How does a protein cover an oily patch that is ringed with negative charge? Burying aromatic rings and methionine is generally favorable, but stripping water from nearby carboxylates is costly unless they find new partners. That is the problem posed by this site on an SH3 domain-containing protein from Chloroflexota.

Target sequence: MTSNNEKPNADDLINVNNTVILTNLPEGQKVKLRDGSVAEVTANPRDGGWIFIKFIESPDDPSLVGTEDMAFAADVVGLVD

Starting minibinder, 83 residues: SPSLEEAKRSVRIRVRRLRPRVERKIDRMEREYIAAVRASARGDAEEAIELIVMYFRRLRRRVRESIPKYEQRLLAEARAAAQ

In silico complex, binder last:
């Protein structure tokens, strides 16, 4: 039984393989990164390949908190609310 | 709260530090893609590598164009916060 994504706004953020789709992430959305960090989208050029972020939590490197970066699709492993 | 000029200077410093981090990430990604192609190829991987190089050249261009727009966004936010 296949479940199709008929028209959900939130479902446009994750593909069928549970991979986060960057293109439509709204500013303010929190994301989980591969290194365990949590970051907030500060700008999204809607390219689908990357987003601009600010680190909110970074257990392995707390000095990152508050700094900006660019996260590519491969770096983003989940959404956080 | 800091003066507007201090806030603008902070934005410019943060973006200036961001740029080399981004370039290093892109360089690493390209190296990884090329290495994966070489590991899977049985002979001449040259055409596949050329496609990867073109792809990353275009990616670098798009990213480099995006960073100044992001900076202008941050500067506009700093100005709005000072009012």
């Amino acid at each position: 039984m296949t479940s199709n994504n008929e028209k959900p706004n939130a479902d446009d953020l994750i593909n069928v393989n549970n991979t986060v789709i960057l293109t439509n992430l709204p500013e303010g959305q929190k994301v989980k990164l591969r290194d365990g960090s949590v970051a907030e989208v500060t700008a999204n050029p809607r390219d689908g390949g990357w987003i601009f972020i600010k680190f909110i939590e970074s257990p392995d490197d707390p000095s990152l908190v508050g700094t900006e970066d660019m996260a590519f699709a491969a770096d983003v492993v989940g959404l956080v609310d | 709260s800091p003066s507007l000029e201090e806030a603008k200077r902070s934005v410019r410093i943060r973006v200036r530090r961001l740029r080399p981090r981004v370039e290093r990430k892109i360089d690493r990604m390209e190296r990884e893609y090329i290495a994966a192609v070489r590991a899977s190829a049985r002979g001449d991987a040259e055409e596949a590598i050329e496609l990867i190089v073109m792809y990353f050249r275009r990616l670098r261009r798009r990213v480099r164009e995006s960073i100044p727009k992001y900076e202008q966004r941050l500067l506009a936010e700093a100005r709005a916060a000072a009012q």

The structures here are computed, and every effect on binding comes from a calculated assessment of the interface, not from an experiment.

The target's strands display Trp50, Phe52, Met70 and Phe72, with the acids Glu27, Asp47, Glu68, Asp69 and Asp75 around them. The binder lays two helices across this surface, the first contributing Leu18, Val22 and Lys25, the second Leu59, Val63, Ser66 and Tyr70. Each trial mutates the working design, the best so far, which begins as the starting sequence. Mutations always refer to the binder.

What does Lys25→His do in the first helix?

Prediction: It is expected to hurt. Lysine forms a salt bridge with target Asp69, hydrogen-bonds to the backbone of Met70 and lies against Phe72. Histidine keeps the backbone bond and finds target Asp75, but loses the salt bridge and the Phe72 contact. A shorter, mostly neutral side chain may suit this acidic edge less well.

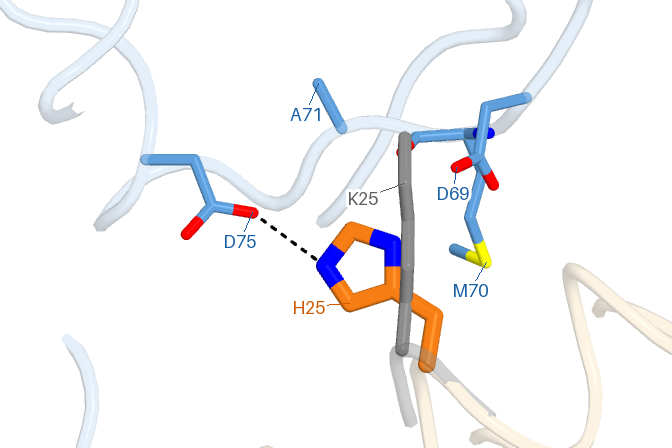
Lys25→His near target Asp69, Met70 and Asp75, with the old side chain gray, the new one orange and target residues blue. Each close-up shows one of several predicted models, with close polar atoms joined by dashes; some don't hold up in repeat predictions, and the text doesn't count them.

How does Ser66→Ala fare in the second helix?

Prediction: It is predicted to be tolerated, ranking about level. Both small residues rest against target Trp50 and Phe52, so the hydroxyl appears dispensable here. The working design keeps serine.

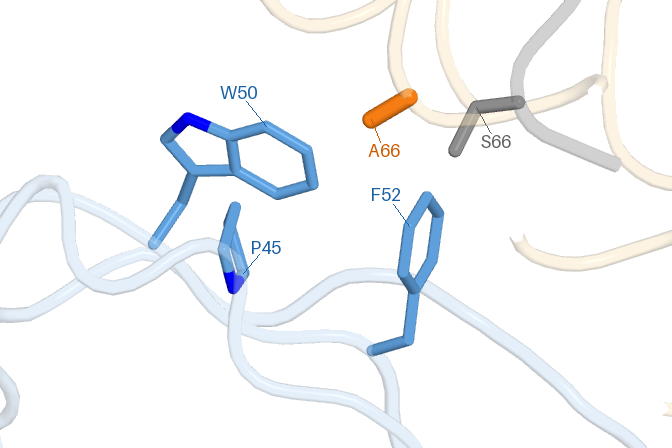
Ser66→Ala beside target Pro45, Trp50 and Phe52.

What follows from Lys25→Arg?

Prediction: The variant scores below the working design. Arginine reproduces lysine's interactions with target Asp69, Met70 and Phe72, so the contacts do not explain the decline. Conserving charge does not guarantee an equivalent residue.

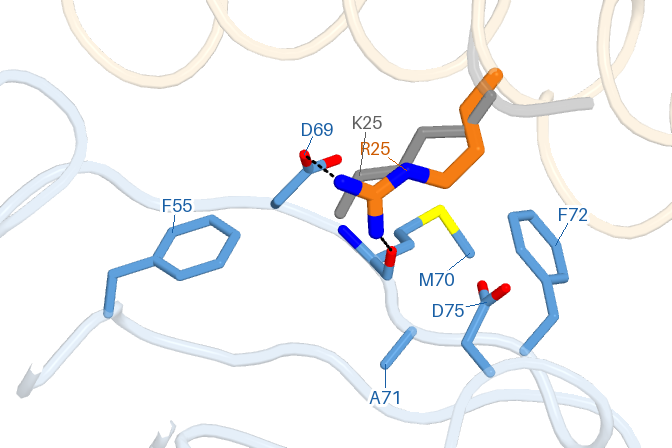
Lys25→Arg with target Asp69, Met70, Phe72 and Asp75.

And Arg21→Asn, one turn earlier in that helix?

Prediction: The modelled interface improves. Arginine hydrogen-bonds to the backbone of target Glu68, whereas asparagine only grazes Asp69. Meanwhile, binder Tyr70 gains a hydrogen bond to Glu68, so the shorter residue may let the neighboring groups settle more favorably. Asn21 enters the working design.

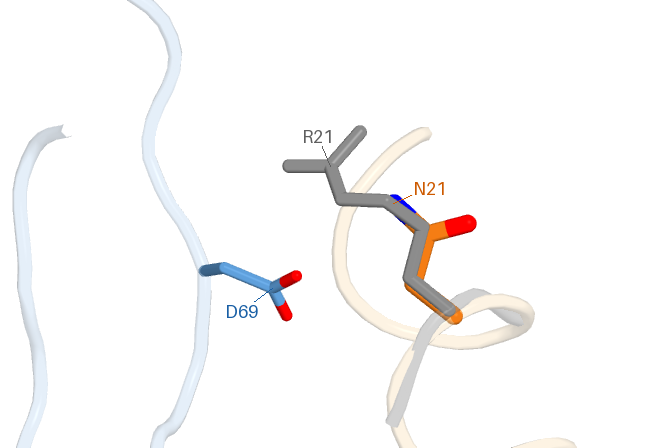
Arg21→Asn next to target Asp69.

What is the effect of Arg58→Met in the second helix?

Prediction: It ranks worse. Arginine only brushes target Ala10, and methionine makes no lasting contact, although binder Ile67 now reaches Phe52. These contacts offer little explanation; one possibility is that positive charge helps at a distance against an acidic target.

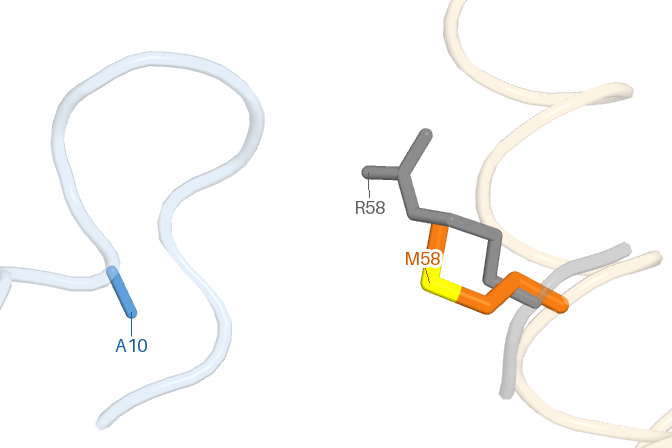
Arg58→Met near target Ala10.

What happens with Tyr70→Ile, further along the second helix?

Prediction: It is predicted to be severely damaging. Tyrosine hydrogen-bonds to target Thr42 and Glu68 while covering Ala43 and Phe52. Isoleucine has neither the ring nor the hydroxyl for that double role. The variant cannot be placed reliably on the target, so its own contacts are unknown.

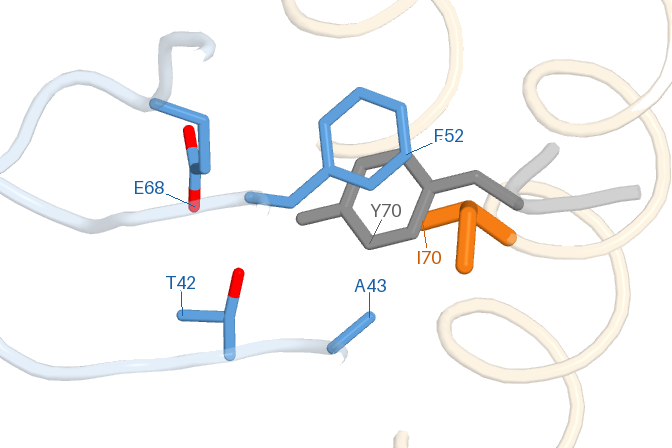
Tyr70→Ile at the site formed by target Thr42, Ala43, Phe52 and Glu68.

Where does Leu18→Val leave the design?

Prediction: It scores far below the working design. Leucine extends from the first helix to target Phe52 and Asp69. Valine is shorter and less comfortable in a helix, either of which could matter, but the modelled complex is too uncertain to tell.

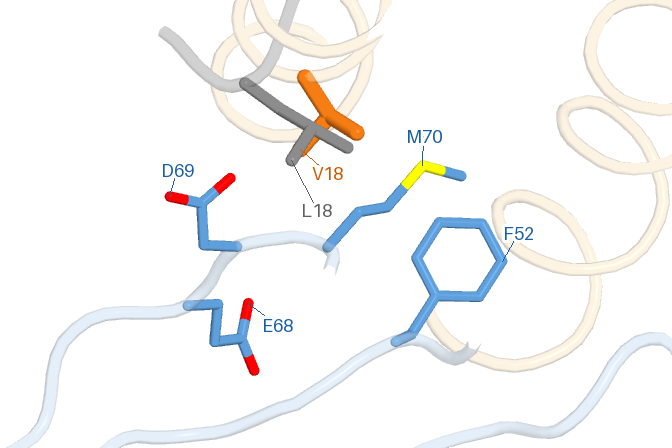
Leu18→Val with target Phe52, Glu68, Asp69 and Met70.

What does Val63→Ile do in the middle of the second helix?

Prediction: The modelled interface deteriorates sharply. Both residues touch target Trp50, Met70 and Phe72, while binder Ser66 trades Trp50 for Phe52. The contacts give no clear cause, though an extra carbon may crowd an already snug fit.

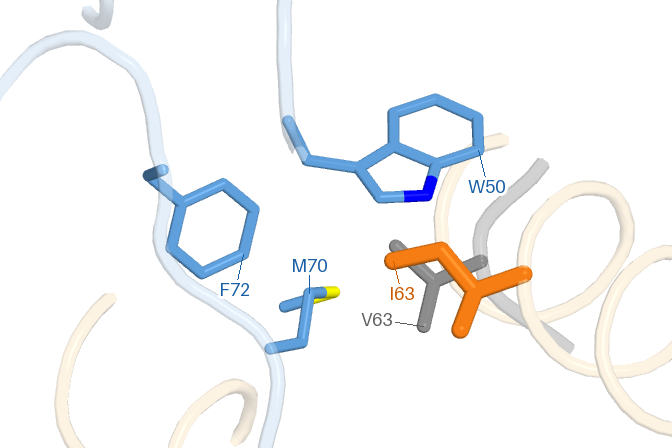
Val63→Ile against target Trp50, Met70 and Phe72.

How about Tyr70→Leu?

Prediction: This is expected to hurt greatly. Leucine still meets target Phe52, but loses Ala43 and the hydrogen bonds to Thr42 and Glu68. Binder Arg62, Val63 and Ile67 also lose contact with target Trp50, Phe72 and Met70, respectively. Together with the isoleucine result, this suggests that hydrophobicity alone cannot replace tyrosine.

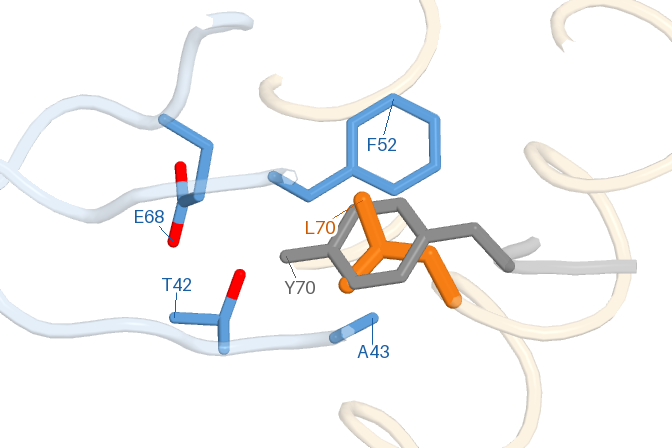
Tyr70→Leu with target Thr42, Ala43, Phe52 and Glu68.

What comes of Tyr33→Asp, late in the first helix?

Prediction: The ranking is essentially unchanged. Tyrosine's contact with target Ile14 gives way to a salt bridge with Lys7. The binder shifts, its Tyr55 leaving target Ile14 and its Ile67 reaching Phe52. Gains and losses may cancel, and the working design keeps tyrosine.

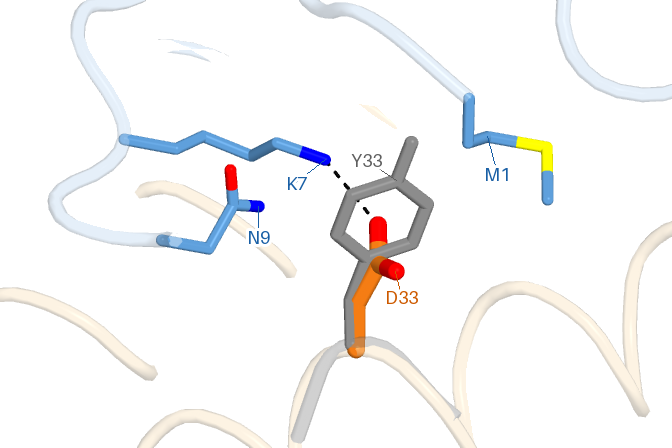
Tyr33→Asp near target Met1, Lys7 and Asn9.

What does Arg28→Val do in the same helix?

Prediction: The variant ranks worse. Arginine pairs with target Asp75, while valine has no persistent partner. Losing a salt bridge at the acidic rim is a plausible cause.

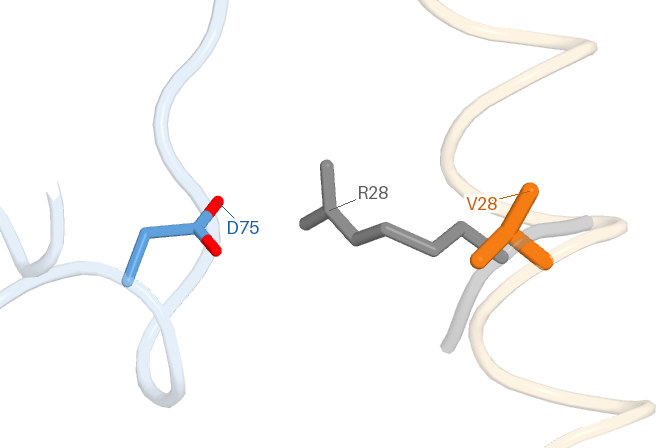
Arg28→Val near target Asp75.

What if Lys25→Glu and Tyr33→Ser are made together?

Prediction: The pair is predicted to be highly damaging, and no dependable binding arrangement emerges. Glutamate puts negative charge where lysine paired with target Asp69, and serine removes the ring that touched Ile14. Repulsion is a reasonable suspect, but neither mutation is tested alone.

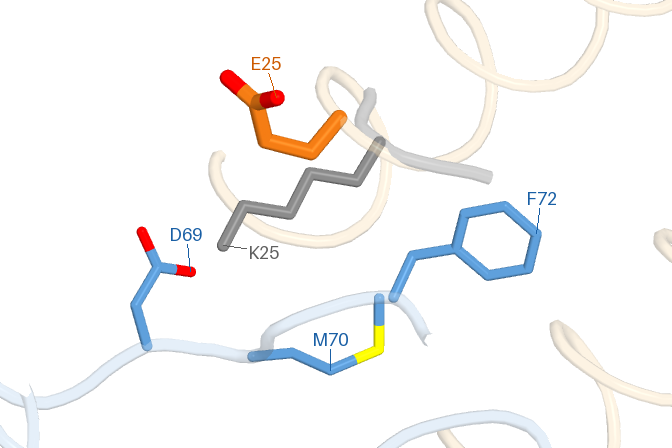
Lys25→Glu with target Asp69, Met70 and Phe72.

How do Asn21→Tyr and Ile26→Pro fare as a pair?

Prediction: They rank far worse. The new tyrosine reaches target Phe52, and proline touches Met70 as well as isoleucine's partner, Phe72. However, the binder moves, and its Arg62 loses both target Asp47 and Trp50. Proline lacks the backbone NH needed for helical hydrogen bonding and may distort the first helix, though the blame cannot be divided between the mutations.

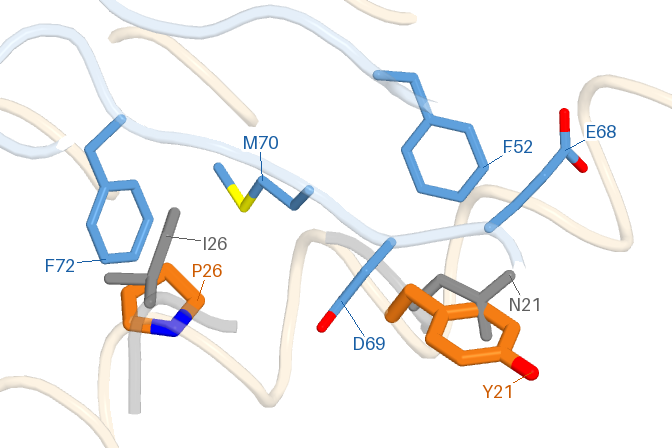
Asn21→Tyr and Ile26→Pro with target Phe52, Glu68, Asp69, Met70 and Phe72.

What results from Arg73→Tyr in the second helix?

Prediction: The modelled interface deteriorates markedly. A salt bridge with target Glu27 becomes a neutral hydrogen bond. Binder Tyr70 also loses its bond to Glu68, and Ile67 leaves Met70. Arginine probably both matches the charge and helps position this end of the helix.

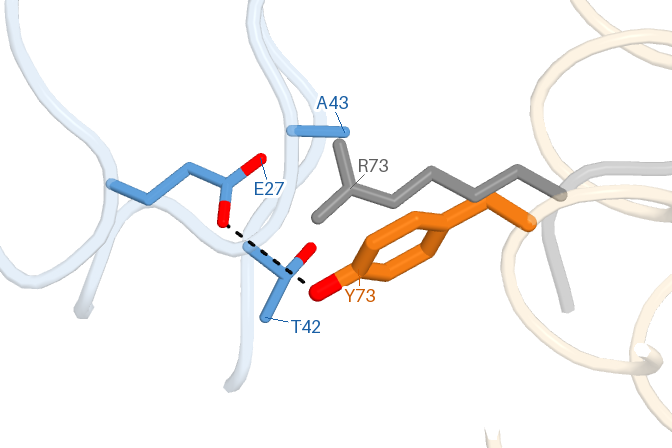
Arg73→Tyr near target Glu27, Thr42 and Ala43.

And Leu18→Trp?

Prediction: It scores far below the working design. The variant has no trustworthy placement, so we can only infer that tryptophan is too bulky for leucine's spot against target Phe52 and Asp69. With both a smaller and a larger residue disfavored, this position seems sensitive to shape.

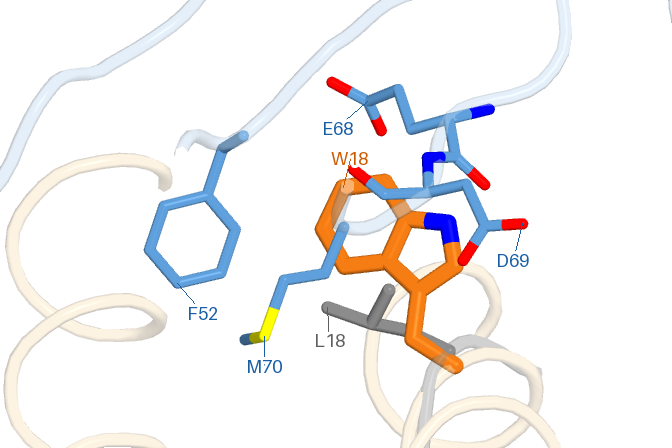
Leu18→Trp laid onto the earlier pose, with target Phe52, Glu68, Asp69 and Met70.

What happens when Ile26→Met accompanies Ile52→Leu?

Prediction: The combination is expected to help. Methionine keeps the first helix's contact with target Phe72. In the second helix, isoleucine only skims target Ile14, whereas leucine nestles against Leu13 and Ile14. Binder Ser66 and Ile67 also gain contact with target Phe52. Better hydrophobic packing may be responsible, but neither mutation can be credited separately. Both join the working design.

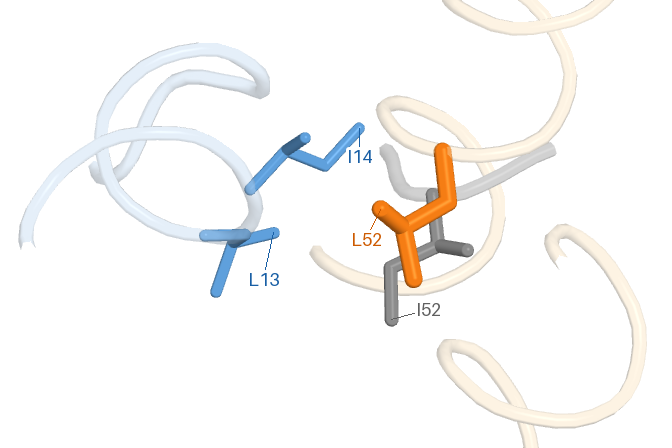
Ile52→Leu beside target Leu13 and Ile14.

What does Ser66→Phe bring?

Prediction: It is predicted to be advantageous. Serine at this stage touches target Trp50 and Phe52 and hydrogen-bonds to Trp50. Phenylalanine gives up that bond but extends the contact to Ala43 and Pro45, apparently filling space that serine and alanine leave open. Binder Asn21 gains a hydrogen bond to the backbone of target Glu68. The gain comes despite binder Lys25 losing its bonds to Asp69 and Met70, and Met26 leaving Phe72. Phe66 is carried forward.

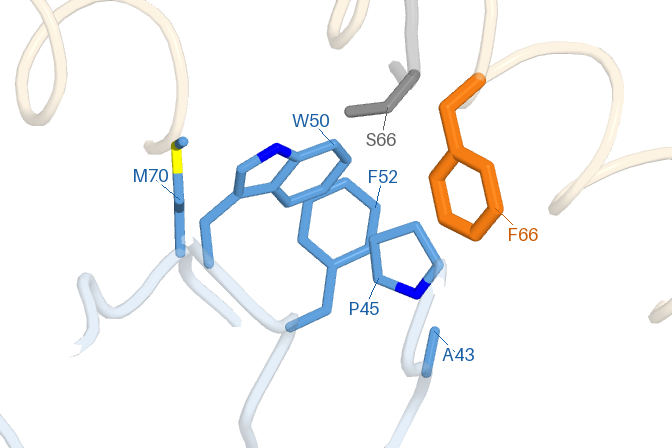
Ser66→Phe with target Ala43, Pro45, Trp50, Phe52 and Met70.

What is the effect of Tyr33→Asn?

Prediction: It scores about the same as the working design. Tyrosine now makes only glancing contact with target Ala74, and asparagine has no stable partner. Binder Lys25 switches from target Asp75 back to Asp69, Phe56 leaves Phe72, and Arg28 comes near the like-charged target Arg34. As with aspartate, position 33 seems to matter little, and tyrosine stays.

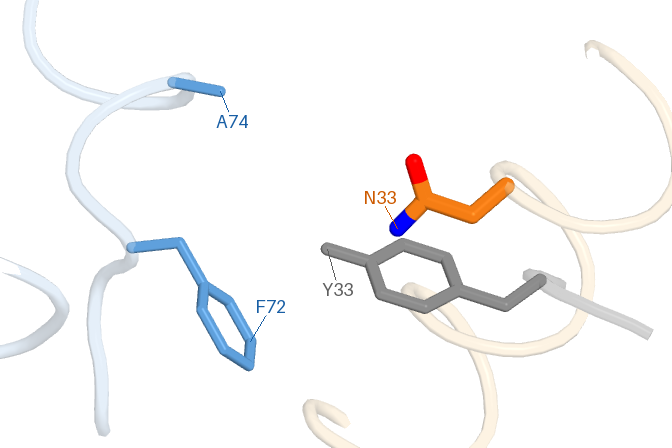
Tyr33→Asn near target Phe72 and Ala74.

The best design overall carries Arg21→Asn, Ile26→Met, Ile52→Leu and Ser66→Phe. It ranks far better than the start, and its interface is predicted with confidence.

Final sequence: SPSLEEAKRSVRIRVRRLRPNVERKMDRMEREYIAAVRASARGDAEEAIELLVMYFRRLRRRVREFIPKYEQRLLAEARAAAQ

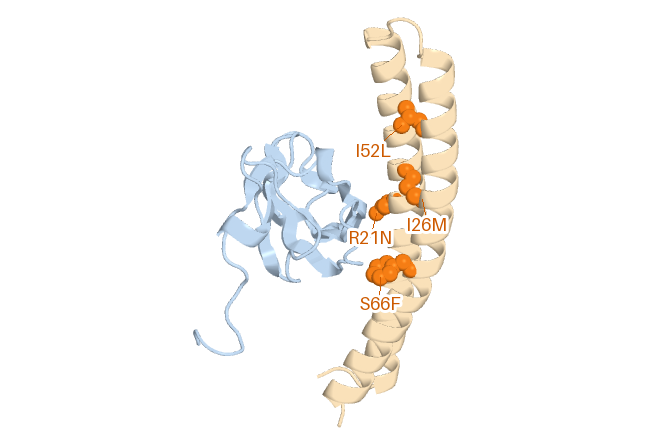
The final complex, with the target pale blue, the binder pale orange and the side chains that differ from the start shown as orange spheres.

So what does this target want? The predictions favor a closely fitted hydrophobic center. Binder Leu18, Val22, Met26, Met29, Phe56, Leu59, Val63 and Ile67 cover target Trp50, Phe52, Met70 and Phe72, although several of these are never varied. Size must be judged position by position: leucine at 18, valine at 63, and a phenylalanine ring at 66 that reaches target Ala43 and Pro45. Position 70 favors tyrosine, whose ring covers target Phe52 while its hydroxyl can bond to Glu68.

At the rim, the predictions favor binder Arg73 facing target Glu27, lysine at 25 near Asp69 and Asp75, and arginine at 28 and 58. Binder Arg14 also pairs with target Glu68, though it is untested. More positive charge is not always preferred, since asparagine outranks arginine at 21, and position 33 is permissive.

The changes to avoid, on these predictions, are aliphatic replacements for Tyr70, resizing Leu18, enlarging Val63 and replacing those favored basic residues. Glutamate at 25 and proline within the first helix are also suspect, though each appears only alongside another mutation.